The target was a DUF1360 domain-containing protein from the Bacteroidota/Chlorobiota group.

Target sequence: MEDIVKYLVILIAVWRITHLISSEDGPFYLIFKIRKMFGENIFGKLMDCFYCLSIWTGLAGAILTGSGRIEIILLCLYYSGAAIIIEKITNKEFK

Starting antibody Fv, numbered sequentially along each chain: VH: QVQLVESGGGVVQPGRSLRLSCAASGFTFSDYFMHWVRQAPGKGLEWVALIGFDGSQKYYSDSVKGRFTISRDNSKNTLYLQLKSLRPDDTAVYYCVGQNLYTPIGAFEHWGQGTLVTVSS VL: DIQMTQSPSSLSASIGDRVTITCRASRHIRGMFNWYQHKPGRAPKLLIYEASRLYAGVPSRFSGSGSGTDFTFTISSLQPEDFATYYCQQDYEYGSAFGGGTKVDIK

Computed backbone of the complex, before any changes:
């Protein structure tokens, strides 16, 4: 039961962080200002790409919940895939 | 004291070129995103172009893209706008604008008094 | 490019009146929404940033509200020095867009 809750918490957190960085202005417009400073460089493009960013945030989640190289890779893809599904379900009404 | 002073405006014929300058003082110029904003007679404000800290980022409005070039020289605290293939609808007062994204404000805070460009035959 | 529809284009008001100006973006984009005052022969002047935050030195009779695509600017009690043209602005990553302006004249 606690393991399922842990995975659900991390899964939703991965989506939430990815959405914050890629789609929102952030608290005090900090994410907007950071995006404008980067512009169209590699980091700005990464911040604008939900799919790309979700792999990095998913990797962070996988490191927190998995062990061993293969499990971390699979969990990274799991969290990224879940974040993409959540984004597609929730974001149609806001775009 | 923050100061932005535009120069280089004048009367030119359609199809000609002109170069605008903006001399900045009273702040760390290299920490600012710089913009050009223009106002045609009897019209509203129109954003024209921006340039990032080191000049590597440049963006233009669709109305001037391909004809105008923004640049900056941080060693001289000067912003430039090269106007090419000028049209009568480019007639406007051109404002130099400073934006400090490092501050909580992060808006178009510092404005020059403008320089008039008139494009007429 | 984002289109900013500002209304009304002009209005006449008396000293002490409440003045309301609206601005609508053609679509929602990430960015900061600001308001400016412009008097003839002078540089434009920042009044409101982040849709509702008052810039330093700006009187409290000025206020702003809104989010998404719809924004409102209000002068609670018009003063003689407030007769000017007001502009909304959406500032975004790759540029900015201004509204068409609202000229506030004495009645």
């Amino acid at each position: 039961m606690e393991d399922i809750v842990k995975y659900l918490v991390i899964l939703i957190a991965v989506w939430r962080i990815t959405h914050l960085i890629s789609s929102e202005d952030g608290p005090f417009y900090l994410i907007f200002k950071i995006r404008k400073m980067f512009g169209e460089n590699i980091f700005g493009k990464l911040m604008d790409c939900f799919y790309c960013l979700s792999i990095w945030t998913g990797l962070a989640g996988a490191i927190l919940t998995g062990s061993g190289r293969i499990e971390i890779i699979l969990l990274c893809l799991y969290y990224s895939g879940a974040a993409i599904i959540i984004e597609k379900i929730t974001n149609k009404e806001f775009k | 004291q923050v100061q932005l002073v535009e120069s280089g405006g004048g009367v030119v014929q359609p199809g000609r070129s002109l170069r605008l300058s903006c001399a900045a003082s009273g702040f760390t110029f290299s920490d600012y995103f710089m913009h050009w904003v223009r106002q045609a007679p009897g019209k509203g404000l129109e954003w024209v172009a921006l340039i990032g800290f080191d000049g590597s980022q440049k963006y233009y409005s669709d109305s001037v893209k391909g004809r105008f070039t923004i640049s900056r020289d941080n060693s001289k605290n000067t912003l430039y706008l090269q106007l090419k293939s000028l049209r009568p609808d480019d007639t406007a007062v051109y404002y130099c604008v400073g934006q400090n994204l490092y501050t909580p404000i992060g808006a178009f805070e510092h404005w020059g008094q403008g320089t008039l460009v008139t494009v007429s035959s | 490019d984002i289109q900013m529809t500002q209304s009304p284009s002009s209005l006449s008001a008396s000293i002490g009146d409440r003045v309301t100006i609206t601005c609508r973006a053609s679509r929602h984009i990430r960015g900061m929404f600001n308001w400016y005052q412009h008097k003839p022969g002078r540089a434009p002047k920042l009044l409101i940033y982040e849709a509702s935050r008052l810039y330093a030195g700006v009187p409290s009779r000025f206020s702003g509200s809104g989010s998404g695509t719809d924004f409102t600017f209000t002068i609670s009690s018009l003063q003689p020095e407030d007769f000017a043209t007001y502009y909304c602005q959406q500032d975004y990553e790759y540029g900015s867009a201004f509204g068409g302006g609202t000229k506030v004249d004495i009645k």

All structures and effects on binding are computed, not measured, and may be mistaken.

The first mutant combined VH Phe33Val with VL Gly31Lys/Glu93Leu, and predicted binding was reduced. These substitutions removed an aromatic ring from CDR-H1, added a positive charge to CDR-L1 and replaced an acid in CDR-L3 with a hydrophobic side chain. Neither the starting antibody nor the mutant could be placed reliably on the target, so no contact explained the result. The starting antibody remained the incumbent.

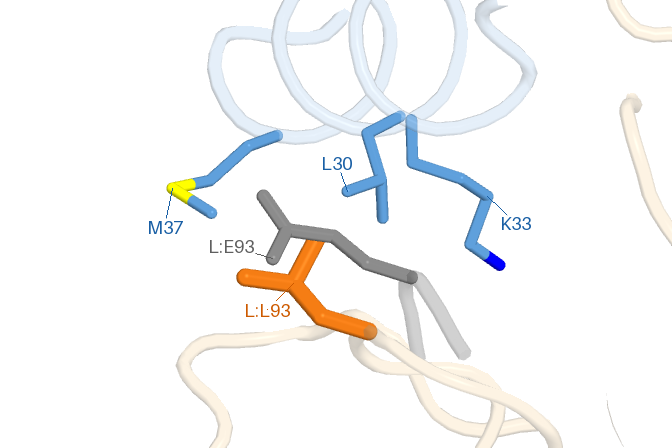
VL Glu93Leu near target Leu30, Lys33 and Met37, with the old binder overlaid on the new pose, the old side chain gray, the new one orange and target residues blue. The close-ups each come from a single predicted structure, whose polar contacts are dashed; the description keeps to bonds found in a majority of the models.

VH Tyr59Val with VL Asp91Thr/Tyr94Trp also came out behind in the prediction. CDR-H2 lost a ring and its hydroxyl, while CDR-L3 lost a negative charge and gained a larger aromatic group. The binding geometry was still uncertain, and the three effects could not be separated.

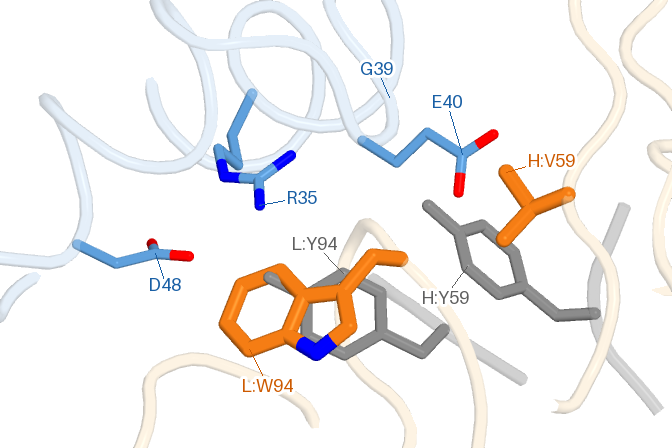
VL Tyr94Trp and VH Tyr59Val with target Arg35, Gly39, Glu40 and Asp48.

VL Gly31Arg, made alone, was predicted to bind worse. Arginine introduced bulk and charge where CDR-L1 had had no side chain. Without a dependable model of the complex, it was unclear whether either property was responsible.

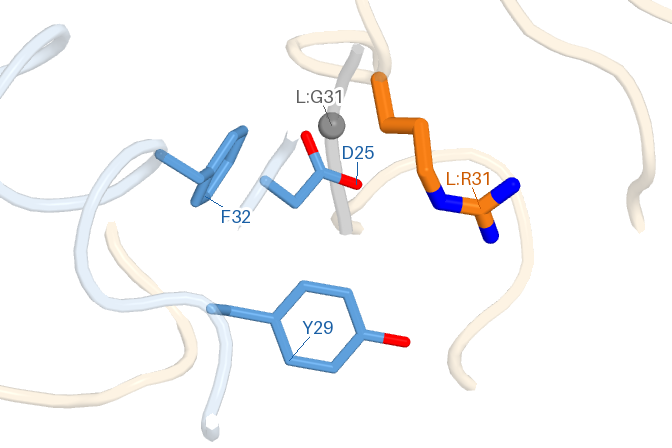
VL Gly31Arg with target Asp25, Tyr29 and Phe32.

With VH Tyr102Leu, predicted binding was essentially unchanged. This CDR-H3 position stayed hydrophobic but lost its ring and hydroxyl. The antibody still had no well-defined position on the target, and the incumbent was retained.

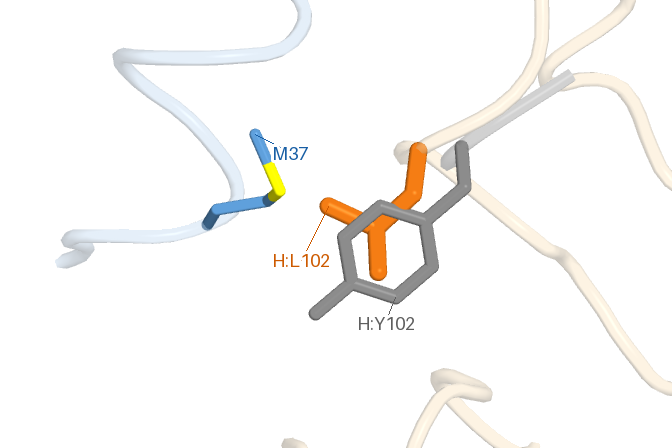
VH Tyr102Leu beside target Met37.

VH Phe33Tyr reduced predicted binding. The substitution added only a hydroxyl to the CDR-H1 ring. Such a group is costly to bury without a hydrogen-bond partner, although the complex was too uncertain to show whether that had happened.

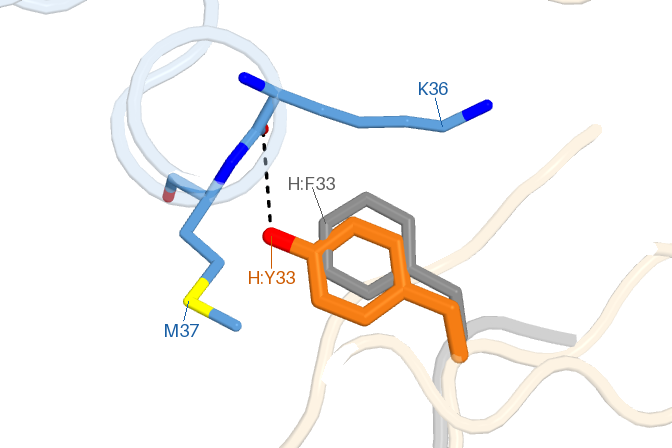
VH Phe33Tyr beside target Lys36 and Met37.

The mutant VL Arg30Lys/Glu50Phe/Tyr92Asn came out behind the incumbent in the prediction. CDR-L1 kept its charge but lost a guanidinium group, which offers more hydrogen-bond donors than an amine. CDR-L2 exchanged an acid for a ring, and CDR-L3 a ring for a small amide. No trustworthy contacts were available to distinguish their effects.

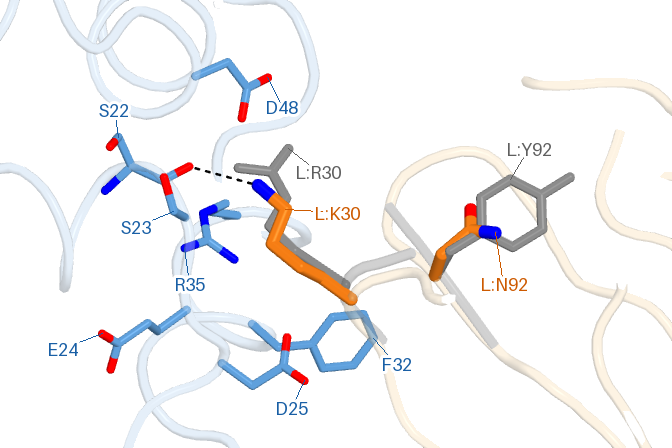
VL Arg30Lys and Tyr92Asn with target Ser22, Ser23, Glu24, Asp25, Phe32, Arg35 and Asp48.

VL Gly31Thr was predicted to bind worse. The binding mode remained unresolved, but a small neutral side chain had now failed where arginine had. This suggested that CDR-L1 needed the compactness or backbone freedom of glycine.

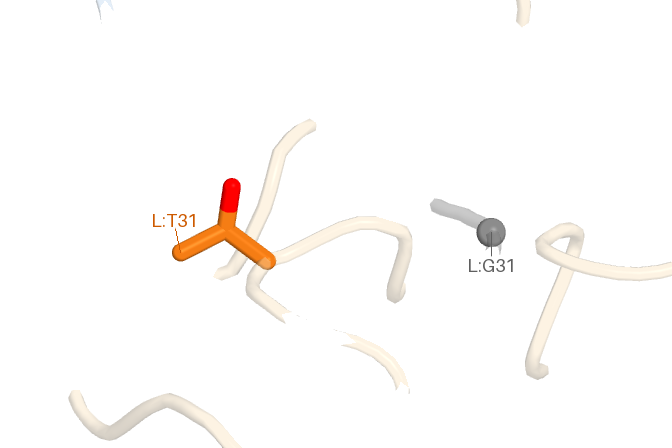
VL Gly31Thr, with the old binder overlaid on the new pose and no target residue near enough to draw.

VH Phe53His/Tyr59Arg/Tyr102Thr left predicted binding about the same. Two aromatic residues in CDR-H2 and one in CDR-H3 became more polar, without producing a credible interface. The tie therefore said little about whether those rings were dispensable, and the mutant was set aside.

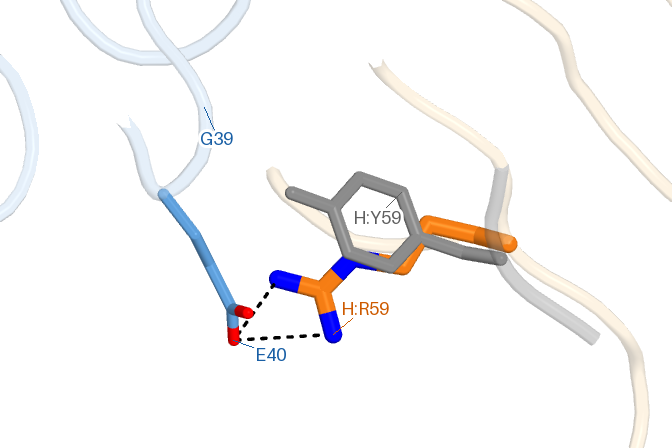
VH Tyr59Arg with target Gly39 and Glu40.

VL Tyr92Met likewise made no appreciable difference to predicted binding. A flexible thioether replaced the ring in CDR-L3, the orientation on the target stayed uncertain, and the starting antibody was still the incumbent.

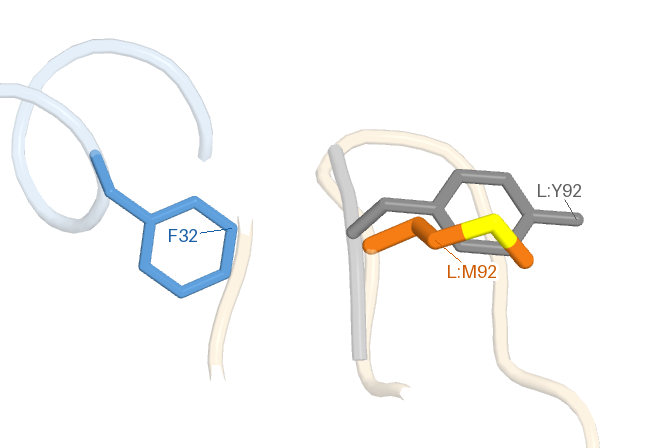
VL Tyr92Met beside target Phe32.

VL Glu93Trp greatly improved predicted binding and became the incumbent. For the first time the antibody took up a defined position, with the new CDR-L3 tryptophan resting against target Arg35, Lys36, Gly39 and Glu40, where a helix gives way to a loop. A broad indole ring can cover the aliphatic stems of arginine and lysine and lie close to the backbone at a glycine. The original glutamate offered little such surface and might have been repelled by target Glu40. Leucine had not helped here, possibly for lack of a flat ring, though it had been tested only alongside other substitutions.

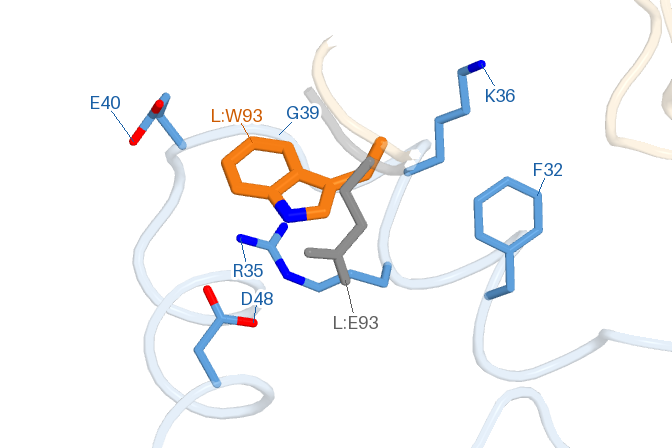
VL Glu93Trp with target Phe32, Arg35, Lys36, Gly39, Glu40 and Asp48.

VH Tyr102Trp with VL Met32Ala/Trp93Asp was predicted to bind far worse. In the incumbent, VH Tyr102 touched target Met37, VL Met32 in CDR-L1 lay against target Tyr29 and Phe32, and VL Trp93 covered the end of the helix. The mutant no longer docked convincingly. Returning an acid to VL 93 was a likely cause, given the effect of tryptophan alone, but shortening the methionine or enlarging the tyrosine could also have contributed.

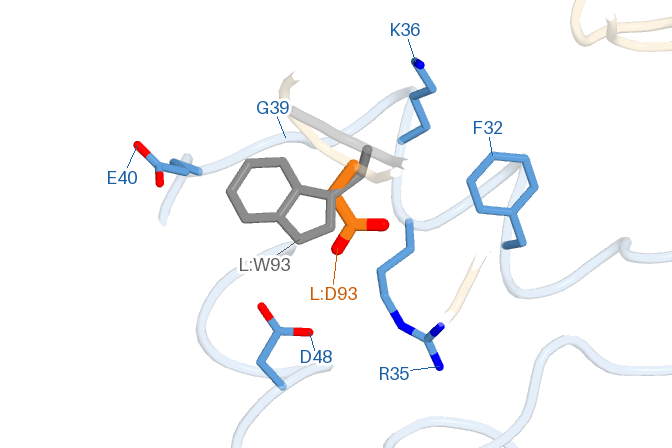
VL Trp93Asp with target Phe32, Arg35, Lys36, Gly39, Glu40 and Asp48.

The single substitution VH Phe33Leu sharply reduced predicted binding. The phenylalanine had pressed against target Lys36 and Met37, and with leucine the defined binding mode disappeared. Hydrophobicity alone was apparently insufficient. Together with the earlier tyrosine and valine mutants, the result pointed to a preference for a flat ring without a polar tip.

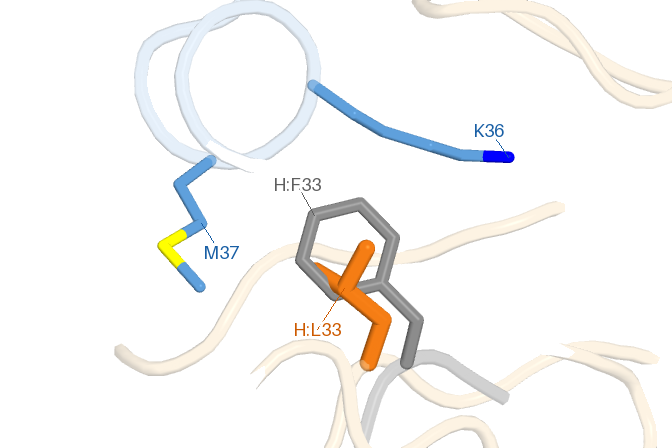
VH Phe33Leu beside target Lys36 and Met37.

VH Leu101Glu/Tyr102Val with VL Glu50Phe came out far behind in the prediction. In the incumbent, VH Leu101 in CDR-H3 contacted target Lys36 and Met37, VH Tyr102 also met that methionine, and VL Glu50 lay against target Tyr29. The mutant could not be positioned with confidence. Although glutamate can pair with lysine, it probably made a poor replacement for nonpolar packing around target Met37. The smaller valine or the bulky phenylalanine might equally have done harm.

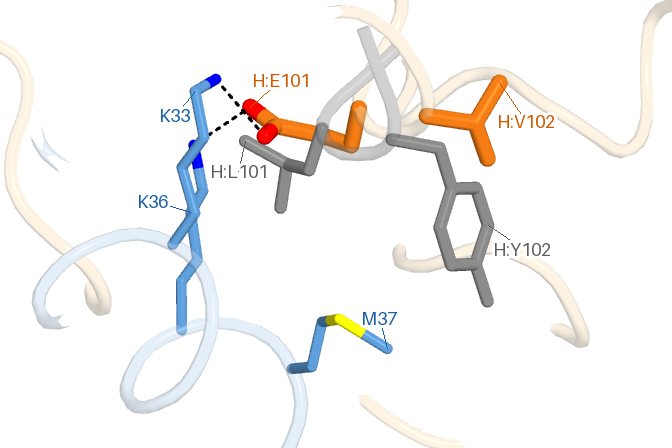
VH Leu101Glu and Tyr102Val with target Lys33, Lys36 and Met37.

VH Pro104Ile improved predicted binding and was carried forward with VL Trp93. This CDR-H3 position made a backbone hydrogen bond to target Lys33 both before and after the substitution, while VL Arg30 gained a contact with target Ser22. The local contacts did not explain the improvement. Removing the proline ring may have let the loop relax and the antibody settle slightly differently.

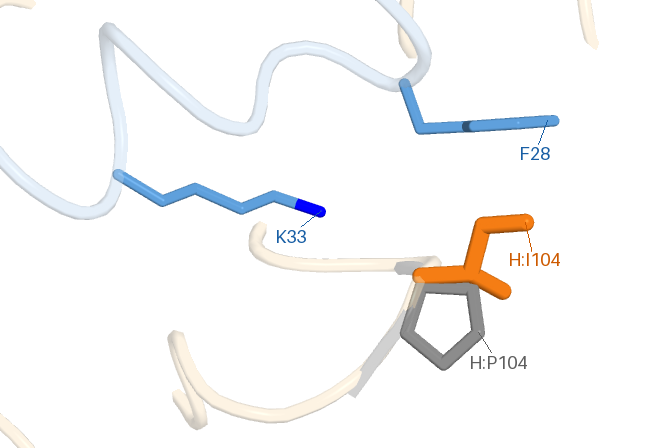
VH Pro104Ile with target Phe28 and Lys33.

VH Thr103Ser with VL Glu50Gly/Tyr92Ala came out ahead in the prediction and became the incumbent. All three residues became smaller. VH 103 kept its backbone hydrogen bond to target Lys33, and VL 92 kept its own to target Lys36, so neither bond required the original side chain. At VL 50, packing against target Tyr29 gave way to a backbone hydrogen bond with that residue. Less bulk may have allowed a closer approach, consistent with the poor showing of both mutants carrying VL Phe50, but no single substitution could be credited.

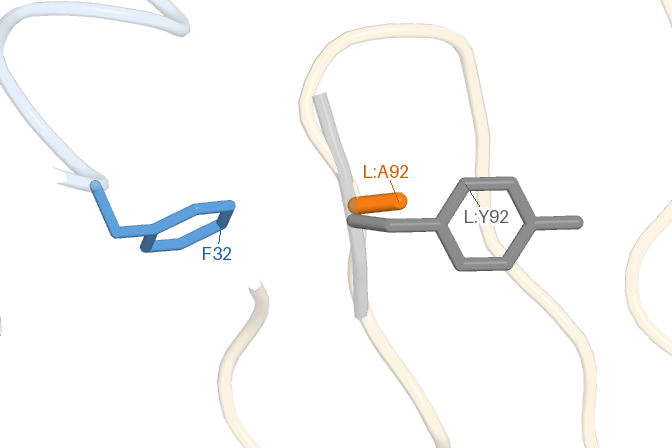
VL Tyr92Ala beside target Phe32.

With VH Leu50Pro/Leu101Phe/Ser103Pro, predicted binding was greatly reduced. In the incumbent, VH Leu50 at the start of CDR-H2 only grazed target Lys36, VH Leu101 lay against target Lys36 and Met37, and the backbone of VH Ser103 bonded to target Lys33. No reliable complex survived the changes. Proline restricts the backbone and lacks an amide hydrogen, so either new proline could have distorted the binding site, while phenylalanine may have crowded the space that leucine had filled.

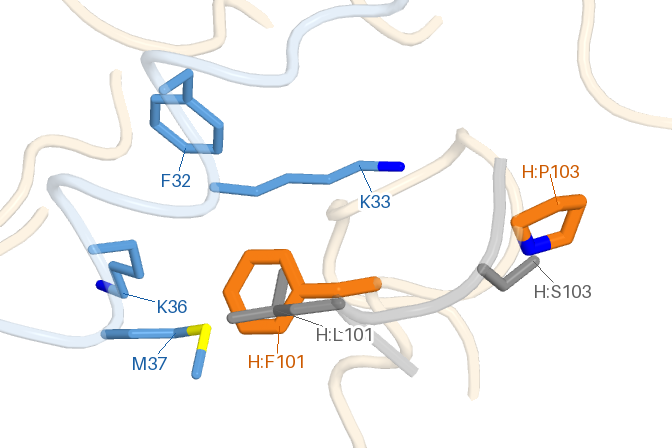
VH Leu101Phe and Ser103Pro with target Phe32, Lys33, Lys36 and Met37.

The best design overall thus carried VH Thr103Ser/Pro104Ile and VL Glu50Gly/Tyr92Ala/Glu93Trp. It was predicted to bind far better than the starting antibody, although its interface was modelled with only moderate confidence.

Final design: VH: QVQLVESGGGVVQPGRSLRLSCAASGFTFSDYFMHWVRQAPGKGLEWVALIGFDGSQKYYSDSVKGRFTISRDNSKNTLYLQLKSLRPDDTAVYYCVGQNLYSIIGAFEHWGQGTLVTVSS VL: DIQMTQSPSSLSASIGDRVTITCRASRHIRGMFNWYQHKPGRAPKLLIYGASRLYAGVPSRFSGSGSGTDFTFTISSLQPEDFATYYCQQDAWYGSAFGGGTKVDIK

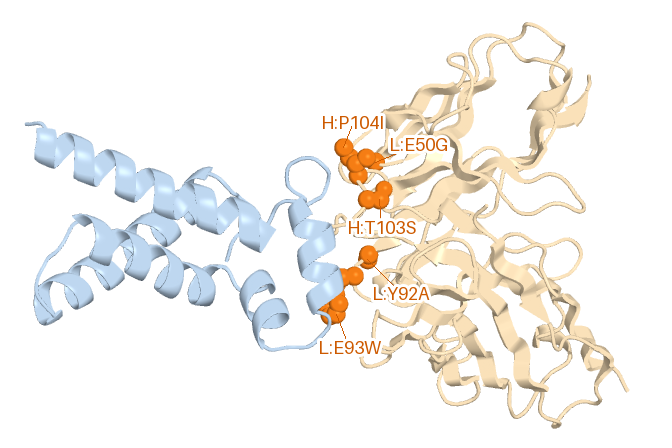
The whole final complex, with the target pale blue, the binder pale orange and the side chains that differ from the start shown as orange spheres.

The predictions favored a binder built around target Lys36 and Met37. The lysine formed a salt bridge with VL Asp91 and hydrogen bonds with VH Gln99 and the backbone of VL Ala92, while VH Gln57 bonded to its backbone. Nonpolar contact came from VH Phe33 and Leu101 against the lysine, and VH Phe53, Leu101 and Tyr102 against the methionine. The clearest side-chain preferences were phenylalanine at VH 33 and tryptophan at VL 93, the latter spanning target Arg35, Lys36, Gly39 and Glu40. VH Tyr59 added a hydrogen bond to that glutamate.

Elsewhere, the model placed hydrophobic side chains against target aromatics, with VL Met32 on Tyr29 and Phe32 and VH Ile104 on Phe28. VL Arg30 donated hydrogen bonds to the backbone of target Ile21, Ser22, Glu24 and Met47. Small residues suited several positions that bonded through their own backbone: VL Gly31 to target Asp25, VL Gly50 to target Tyr29, VL Ala92 to target Lys36 and VH Ser103 to target Lys33.

The predictions disfavored an acid at VL 93, the side chains tried at VL 31, and leucine or tyrosine at VH 33. On weaker evidence from combined substitutions, they also argued against a ring at VL 50, charge or extra bulk at VH 101, and proline at VH 50 or 103.